The target is dihydropteroate synthase from Selenomonadaceae, or possibly a single domain of it. Its site is a helical surface where lysines and an arginine lie among nonpolar side chains. The binder is a nanobody of 122 residues. Every structure here was predicted and every binding outcome inferred from those predictions; nothing was measured.

Target sequence: MINDFSPEILDLNTIDEARQAMQDIHCTDAGIKIMQDKALFKVIKLYDVNSKAANILKQTFLSKGGEVAISRHCADLSKETSDVIIMATIHQYKRAIPVLKMQPWKLKQIAEILTTMIKEV

Starting nanobody: QVQLVESGGGLVQPGGSLRLSCAASGFASGPSVMTWVRQAPGKGPEWIADIFLGHKDYRDDSTKGRFTISRDNAKNTLYLQMTSLKPEDTALYYCTAFAPGGSSPGDWGFYRGPGTQVTVSS

Residues are numbered sequentially along each chain, without an antibody scheme. In the starting model, all three of the binder's complementarity-determining loops (CDRs) touched the site, while its framework residues Val37, Pro45 and Trp47 gathered around target Met102. Each trial mutated the best design so far, called the parent, and was compared with it.

In trial 1, as a result of mutating binder Ala99 to Gly, predicted affinity increased. This CDR3 position had no lasting contact with the target before or after, so contacts do not explain the gain. Glycine allows more backbone conformations, which may have helped the loop settle. The variant became the parent.

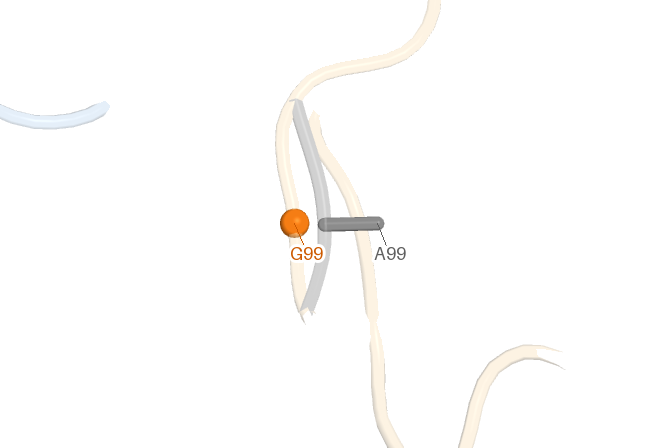
Ala99 to Gly, with old side chains in gray and new in orange; target residues, blue in close-ups, are too distant to be drawn here. Here and below, any dashes link polar atoms that lie close in one sampled model; some don't hold up in repeat predictions, and the text doesn't count them.

In trial 2, binder Phe110 to Pro appeared to impair predicted binding severely. The parent's CDR3 ring rested against target Pro98 and Lys101, whereas the variant could not be placed reliably on the target. Proline both removes the aromatic surface and restricts the backbone, and either could have been responsible.

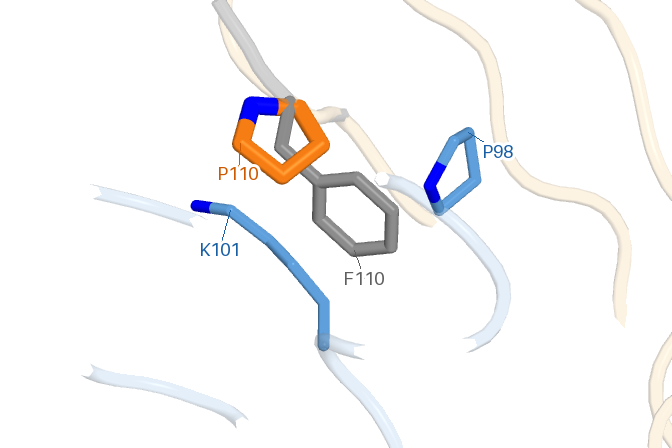
Phe110 to Pro, laid onto the parent's pose beside target Pro98 and Lys101.

The predicted outcome of trial 3, binder Asp57 to Thr, was a loss of binding. In CDR2, the aspartate had formed salt bridges with target Lys64 and Arg95; the neutral threonine made no steady contact. Binder Asp50 switched from Lys64 to Arg95, and binder Ser32 gained packing and a hydrogen bond with target Lys94. Meanwhile, binder Val33 and His55 lost touch with target Pro98 and His91, respectively. Leaving Lys64 without an acidic partner probably contributed to the loss.

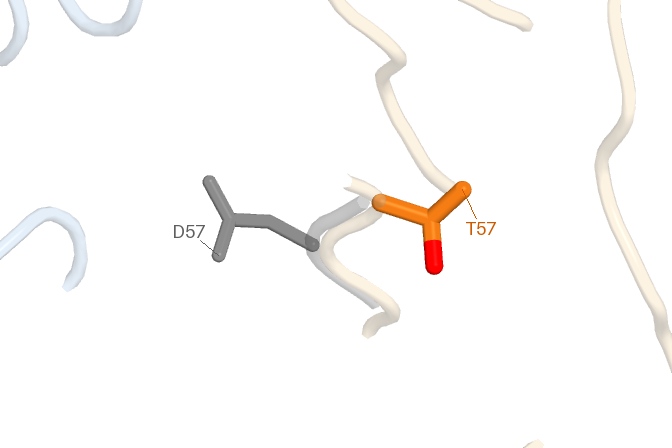
Asp57 to Thr, with the parent laid onto the new pose and no target residue near enough to draw.

In trial 4, the Asp50 to Phe variant's computed affinity decreased. This binder CDR2 residue had paired with target Lys64. The phenylalanine instead lay against target Lys52, Ile56 and Trp105, with the nanobody in a different pose. An uncharged ring cannot form a salt bridge, and the new packing apparently did not make up for the original arrangement.

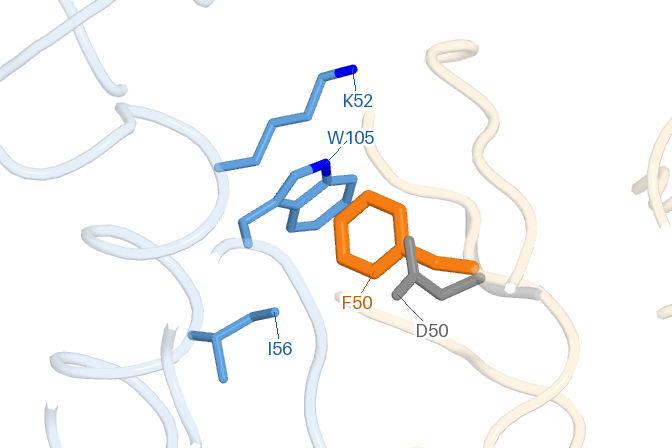
Asp50 to Phe, with the parent laid onto the new pose, near target Lys52, Ile56 and Trp105.

Trial 5 modeled binder Ser29 to Phe, and it appeared to enhance binding. Neither side chain at this CDR1 position touched the target consistently. An effect on the loop's shape is possible, but the contacts offer no explanation. Phe29 was carried forward alongside Gly99.

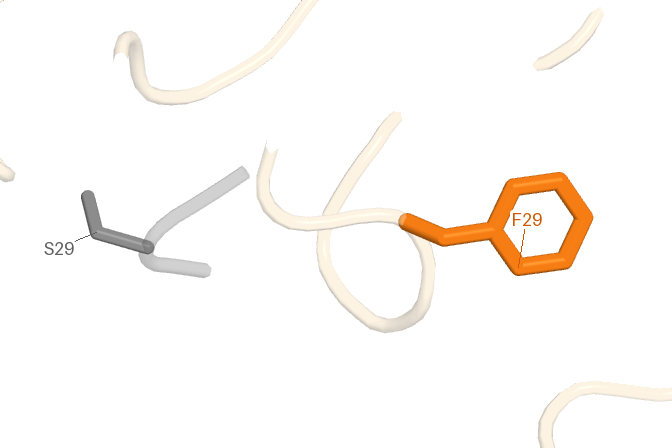
Ser29 to Phe, with the parent laid onto the new pose and no target residue within drawing range.

In trial 6, as a result of binder Asp50 to Tyr together with Phe52 to Tyr, predicted affinity fell sharply. In the parent's CDR2, Asp50 bridged to target Lys64, and Phe52 nestled among target His91, Lys94 and Arg95. The variant had no dependable pose. Losing a charge while adding bulk and hydroxyl groups may have disrupted this patch, though the mutations' shares cannot be separated.

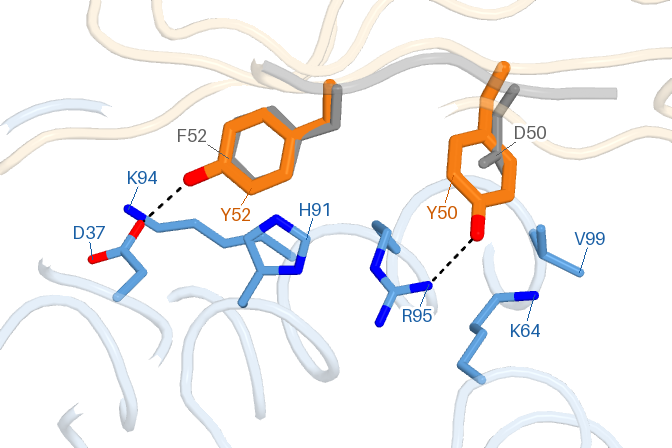
Asp50 to Tyr and Phe52 to Tyr, with target Asp37, Lys64, His91, Lys94, Arg95 and Val99.

In trial 7, binder Phe98 to His appeared to weaken modeled binding greatly. This CDR3 phenylalanine had sat against target Lys94, Ile97, Pro98 and Thr115, and with histidine no convincing complex emerged. A lysine is charged only at its tip, so its hydrocarbon stem can join isoleucine and proline in a largely nonpolar surface. The smaller, more polar histidine ring probably suited that surface poorly.

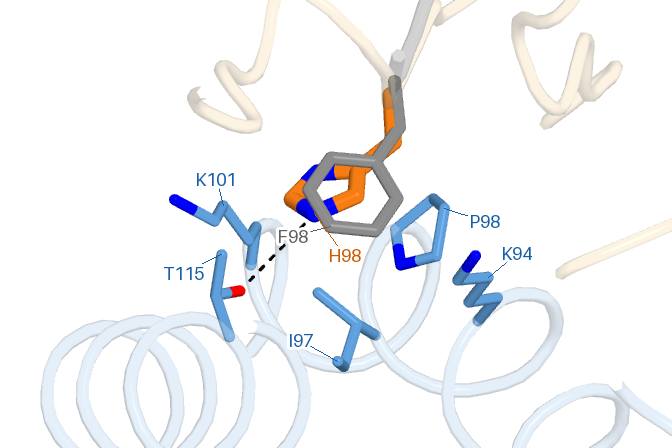
Phe98 to His, among target Lys94, Ile97, Pro98, Lys101 and Thr115.

The computed outcome of trial 8, binder Val33 to Met with Leu53 to Lys, was a large loss of binding. Val33 in CDR1 had touched target Lys94 and Pro98, and Leu53 in CDR2 had touched target Ile34. The variant's placement was uncertain. Methionine may have been too long, or lysine unwelcome on an already basic site; the trial does not distinguish these.

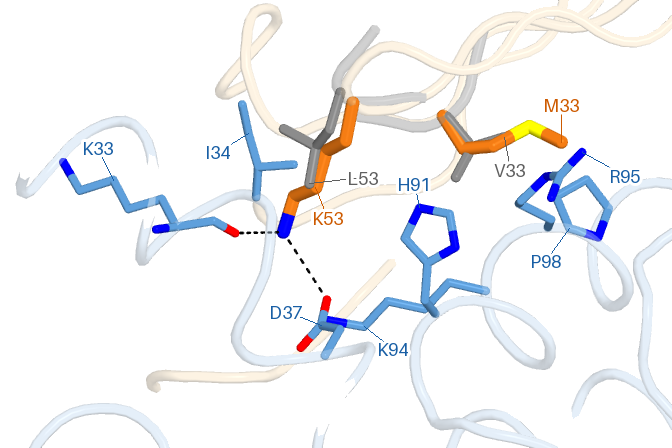
Val33 to Met and Leu53 to Lys, with target Lys33, Ile34, Asp37, His91, Lys94, Arg95 and Pro98.

In trial 9, the variant combining binder Val33 to Met and Ser104 to Asp had much lower predicted affinity. The pose shifted: Met33 met target Arg95 and Pro98, where valine had met Lys94 and Pro98, and binder His55 lost target His91. In CDR3, Asp104 only grazed target Lys119, while serine had made no steady contact. The recurrence of Met33 in a poor variant suggests crowding, but it was never tested alone.

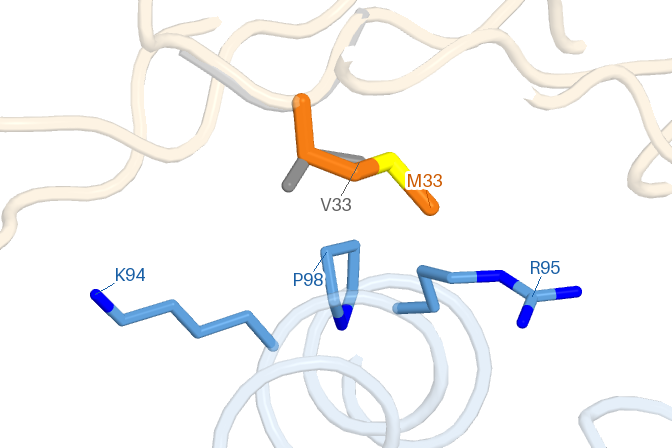
Val33 to Met, beside target Lys94, Arg95 and Pro98.

Trial 10 modeled binder Leu53 to Glu, and it appeared to impair binding badly. Glutamate kept the leucine's contact with target Ile34 and added a hydrogen bond to target His91, but it also brought a negative charge close to target Asp37. Repulsion and the cost of partly burying a carboxylate likely outweighed the new bond. Even a mostly basic site can have an acidic corner.

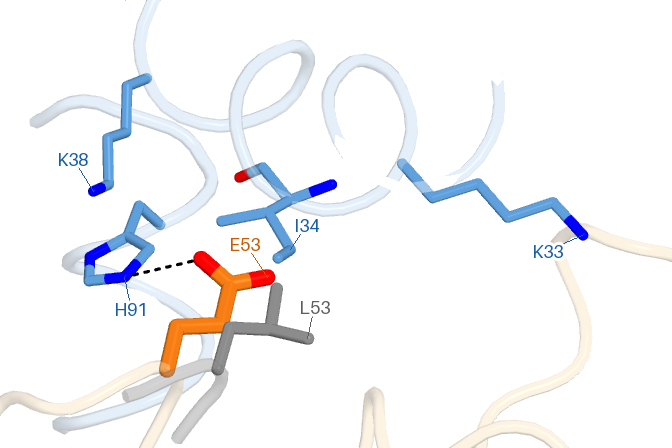
Leu53 to Glu, with target Lys33, Ile34, Lys38 and His91.

In trial 11, as a result of binder Leu53 to Ile and Phe110 to Leu, expected affinity dropped steeply. Residue 53 still touched target Ile34, and residue 110 still touched target Pro98 and Lys101, so the contacts alone do not account for the drop. Altered branching at 53 or the missing ring at 110 may have worsened the fit. Keeping a side chain hydrophobic does not preserve its shape.

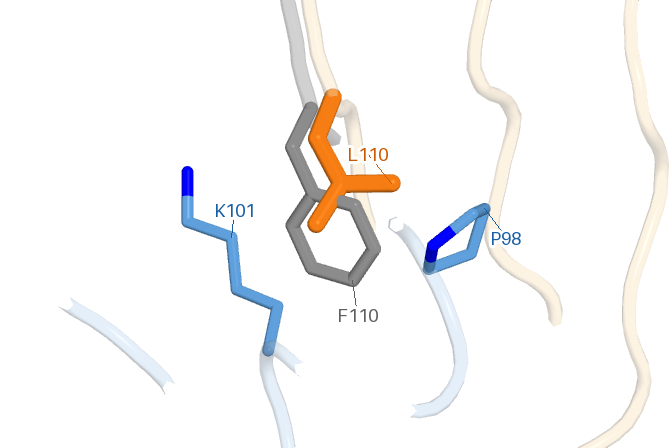
Phe110 to Leu, against target Pro98 and Lys101.

In trial 12, binder Phe98 to Pro appeared to do major harm to predicted binding. The ring that had covered target Lys94, Ile97, Pro98 and Thr115 was gone, and no trustworthy pose remained. As with histidine, the result suggests a need for a large ring here, although proline may also have distorted the base of CDR3.

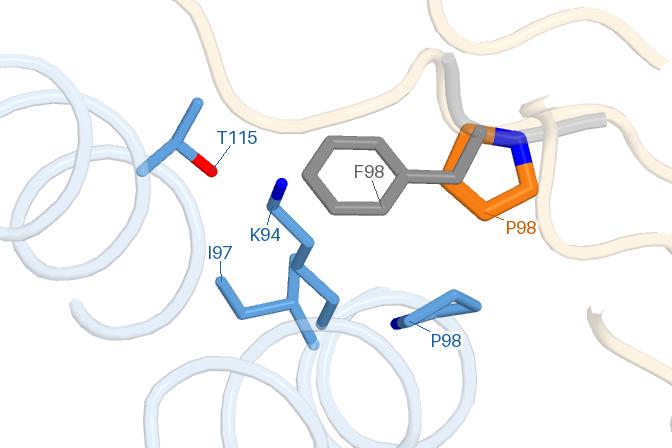
Phe98 to Pro, laid onto the parent's pose with target Lys94, Ile97, Pro98 and Thr115.

The predicted outcome of trial 13, binder His55 to Gln with Phe110 to Trp, was no real change in binding. In CDR2, Gln55 stayed against target His91 and Arg95 but lacked the histidine's hydrogen bond to Arg95. Trp110 kept the contacts with target Pro98 and Lys101. Another aromatic therefore seemed acceptable at 110, though the mutations could have offset each other. Neither was carried forward.

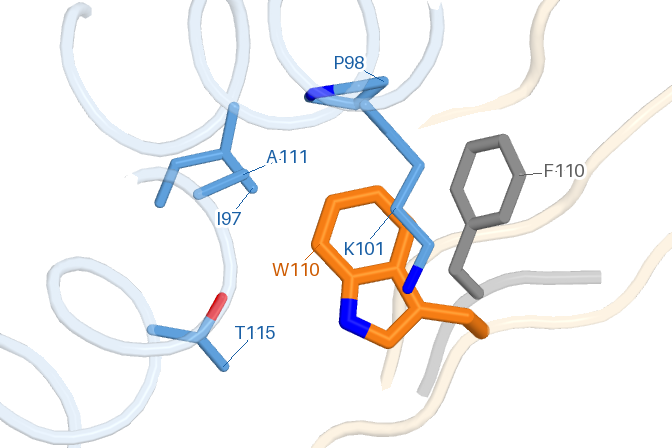
Phe110 to Trp, with target Ile97, Pro98, Lys101, Ala111 and Thr115.

In trial 14, the binder Phe110 to Gln variant's modeled affinity decreased greatly. With a flexible polar amide replacing the ring on target Pro98 and Lys101, the nanobody had no well-defined position. Taken with the proline, leucine and tryptophan variants, this suggests that a broad aromatic face matters here. Such faces generally stack well on proline rings and lysine stems.

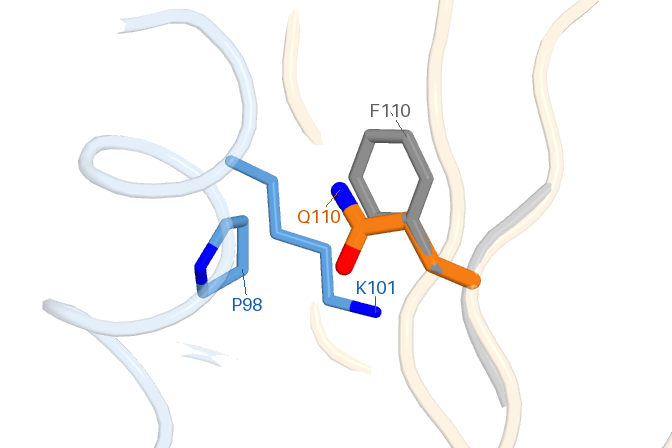
Phe110 to Gln, laid onto the parent's pose next to target Pro98 and Lys101.

Trial 15 modeled binder Asp50 to Glu, and it appeared to leave binding essentially unaffected. The longer acid kept the salt bridge to target Lys64 and also reached target Arg95, pairing with it and lying against it. Binder Asp57, however, lost its bridges to both. The same target charges thus remained paired, which may explain the even result. The parent kept Asp50.

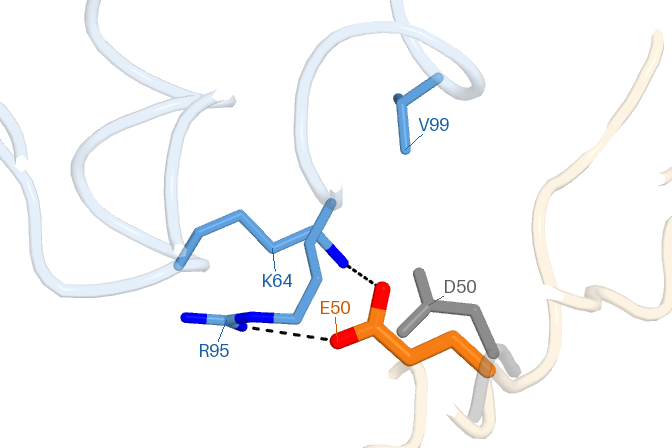
Asp50 to Glu, with target Lys64, Arg95 and Val99.

In trial 16, after mutation of binder Ser104 to Arg, predicted affinity held. Neither residue made a persistent contact with the target, which probably explains why so large a change in size and charge mattered little. The parent was retained.

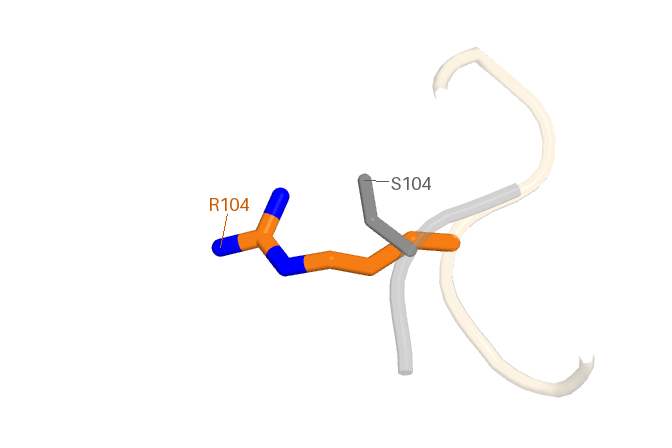
Ser104 to Arg, with no target residue close enough to show.

In trial 17, binder Val33 to Asp appeared to impair computed binding heavily. Valine had fitted against target Lys94 and Pro98, while the aspartate variant yielded no reliable complex. An acid near a lysine can look attractive, but this position seems to have supplied nonpolar packing. Both this result and those with methionine fit a preference for a compact hydrophobic residue.

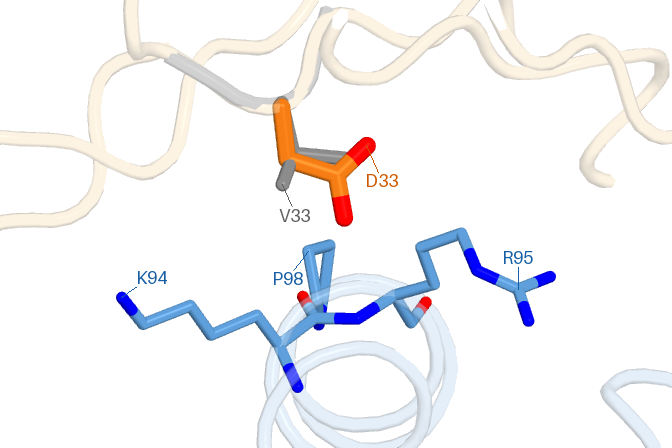
Val33 to Asp, laid onto the parent's pose with target Lys94, Arg95 and Pro98.

The predicted outcome of trial 18, binder Phe98 to Tyr with Gly102 to Glu, was a gain in binding. Tyrosine preserved the ring's contacts with target Lys94, Ile97, Pro98 and Thr115 and added a hydrogen bond to Thr115. Position 102 in CDR3 had no steady target contact in either form. The added bond is a plausible cause, but neither mutation was tested alone, and an extra negative charge might also favor a basic site. Both were kept.

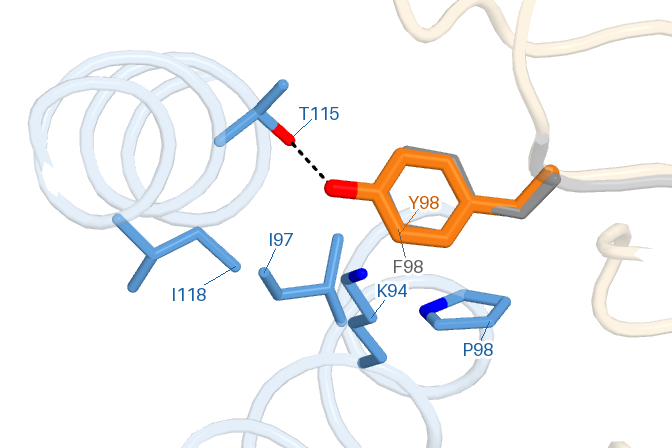
Phe98 to Tyr, among target Lys94, Ile97, Pro98, Thr115 and Ile118.

That variant was the best of the series. It carried Ser29 to Phe, Phe98 to Tyr, Ala99 to Gly and Gly102 to Glu. Its interface was modeled with confidence, and its predicted binding was far better than that of the starting nanobody.

Final nanobody: QVQLVESGGGLVQPGGSLRLSCAASGFAFGPSVMTWVRQAPGKGPEWIADIFLGHKDYRDDSTKGRFTISRDNAKNTLYLQMTSLKPEDTALYYCTAYGPGESSPGDWGFYRGPGTQVTVSS

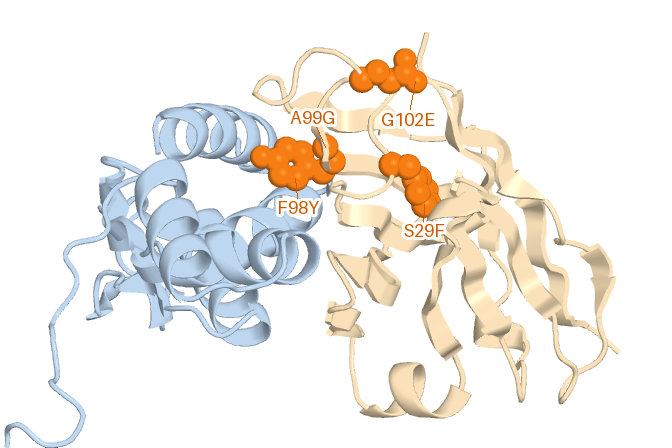
The final complex, with the target pale blue, the binder pale orange and the side chains that differ from the start as orange spheres.

Against this target, the predictions favor large aromatic side chains at binder positions 98 and 110, lying on the surface around target Ile97 and Pro98. The best design had tyrosine at 98, within hydrogen-bonding reach of target Thr115, and phenylalanine at 110, where tryptophan also seemed tolerable. The predictions further favor acids at binder 50 and 57, arranged so that target Lys64 and Arg95 both have a partner, along with a compact valine at binder 33 and leucine at binder 53. Binder Gly99 and Phe29 were preferred without steady contact, for reasons that remain unclear.

The binder's Phe52, His55, Asp107 and Trp108, together with its framework patch around target Met102, completed the modeled interface, although none was mutated on its own. In the binder, the predictions argue against proline or smaller polar residues at 98 and 110, removal of either CDR2 acid, and charge at 33 or 53. Less certainly, because they came only in paired mutations, methionine at 33, isoleucine at 53 and leucine at 110 are also disfavored.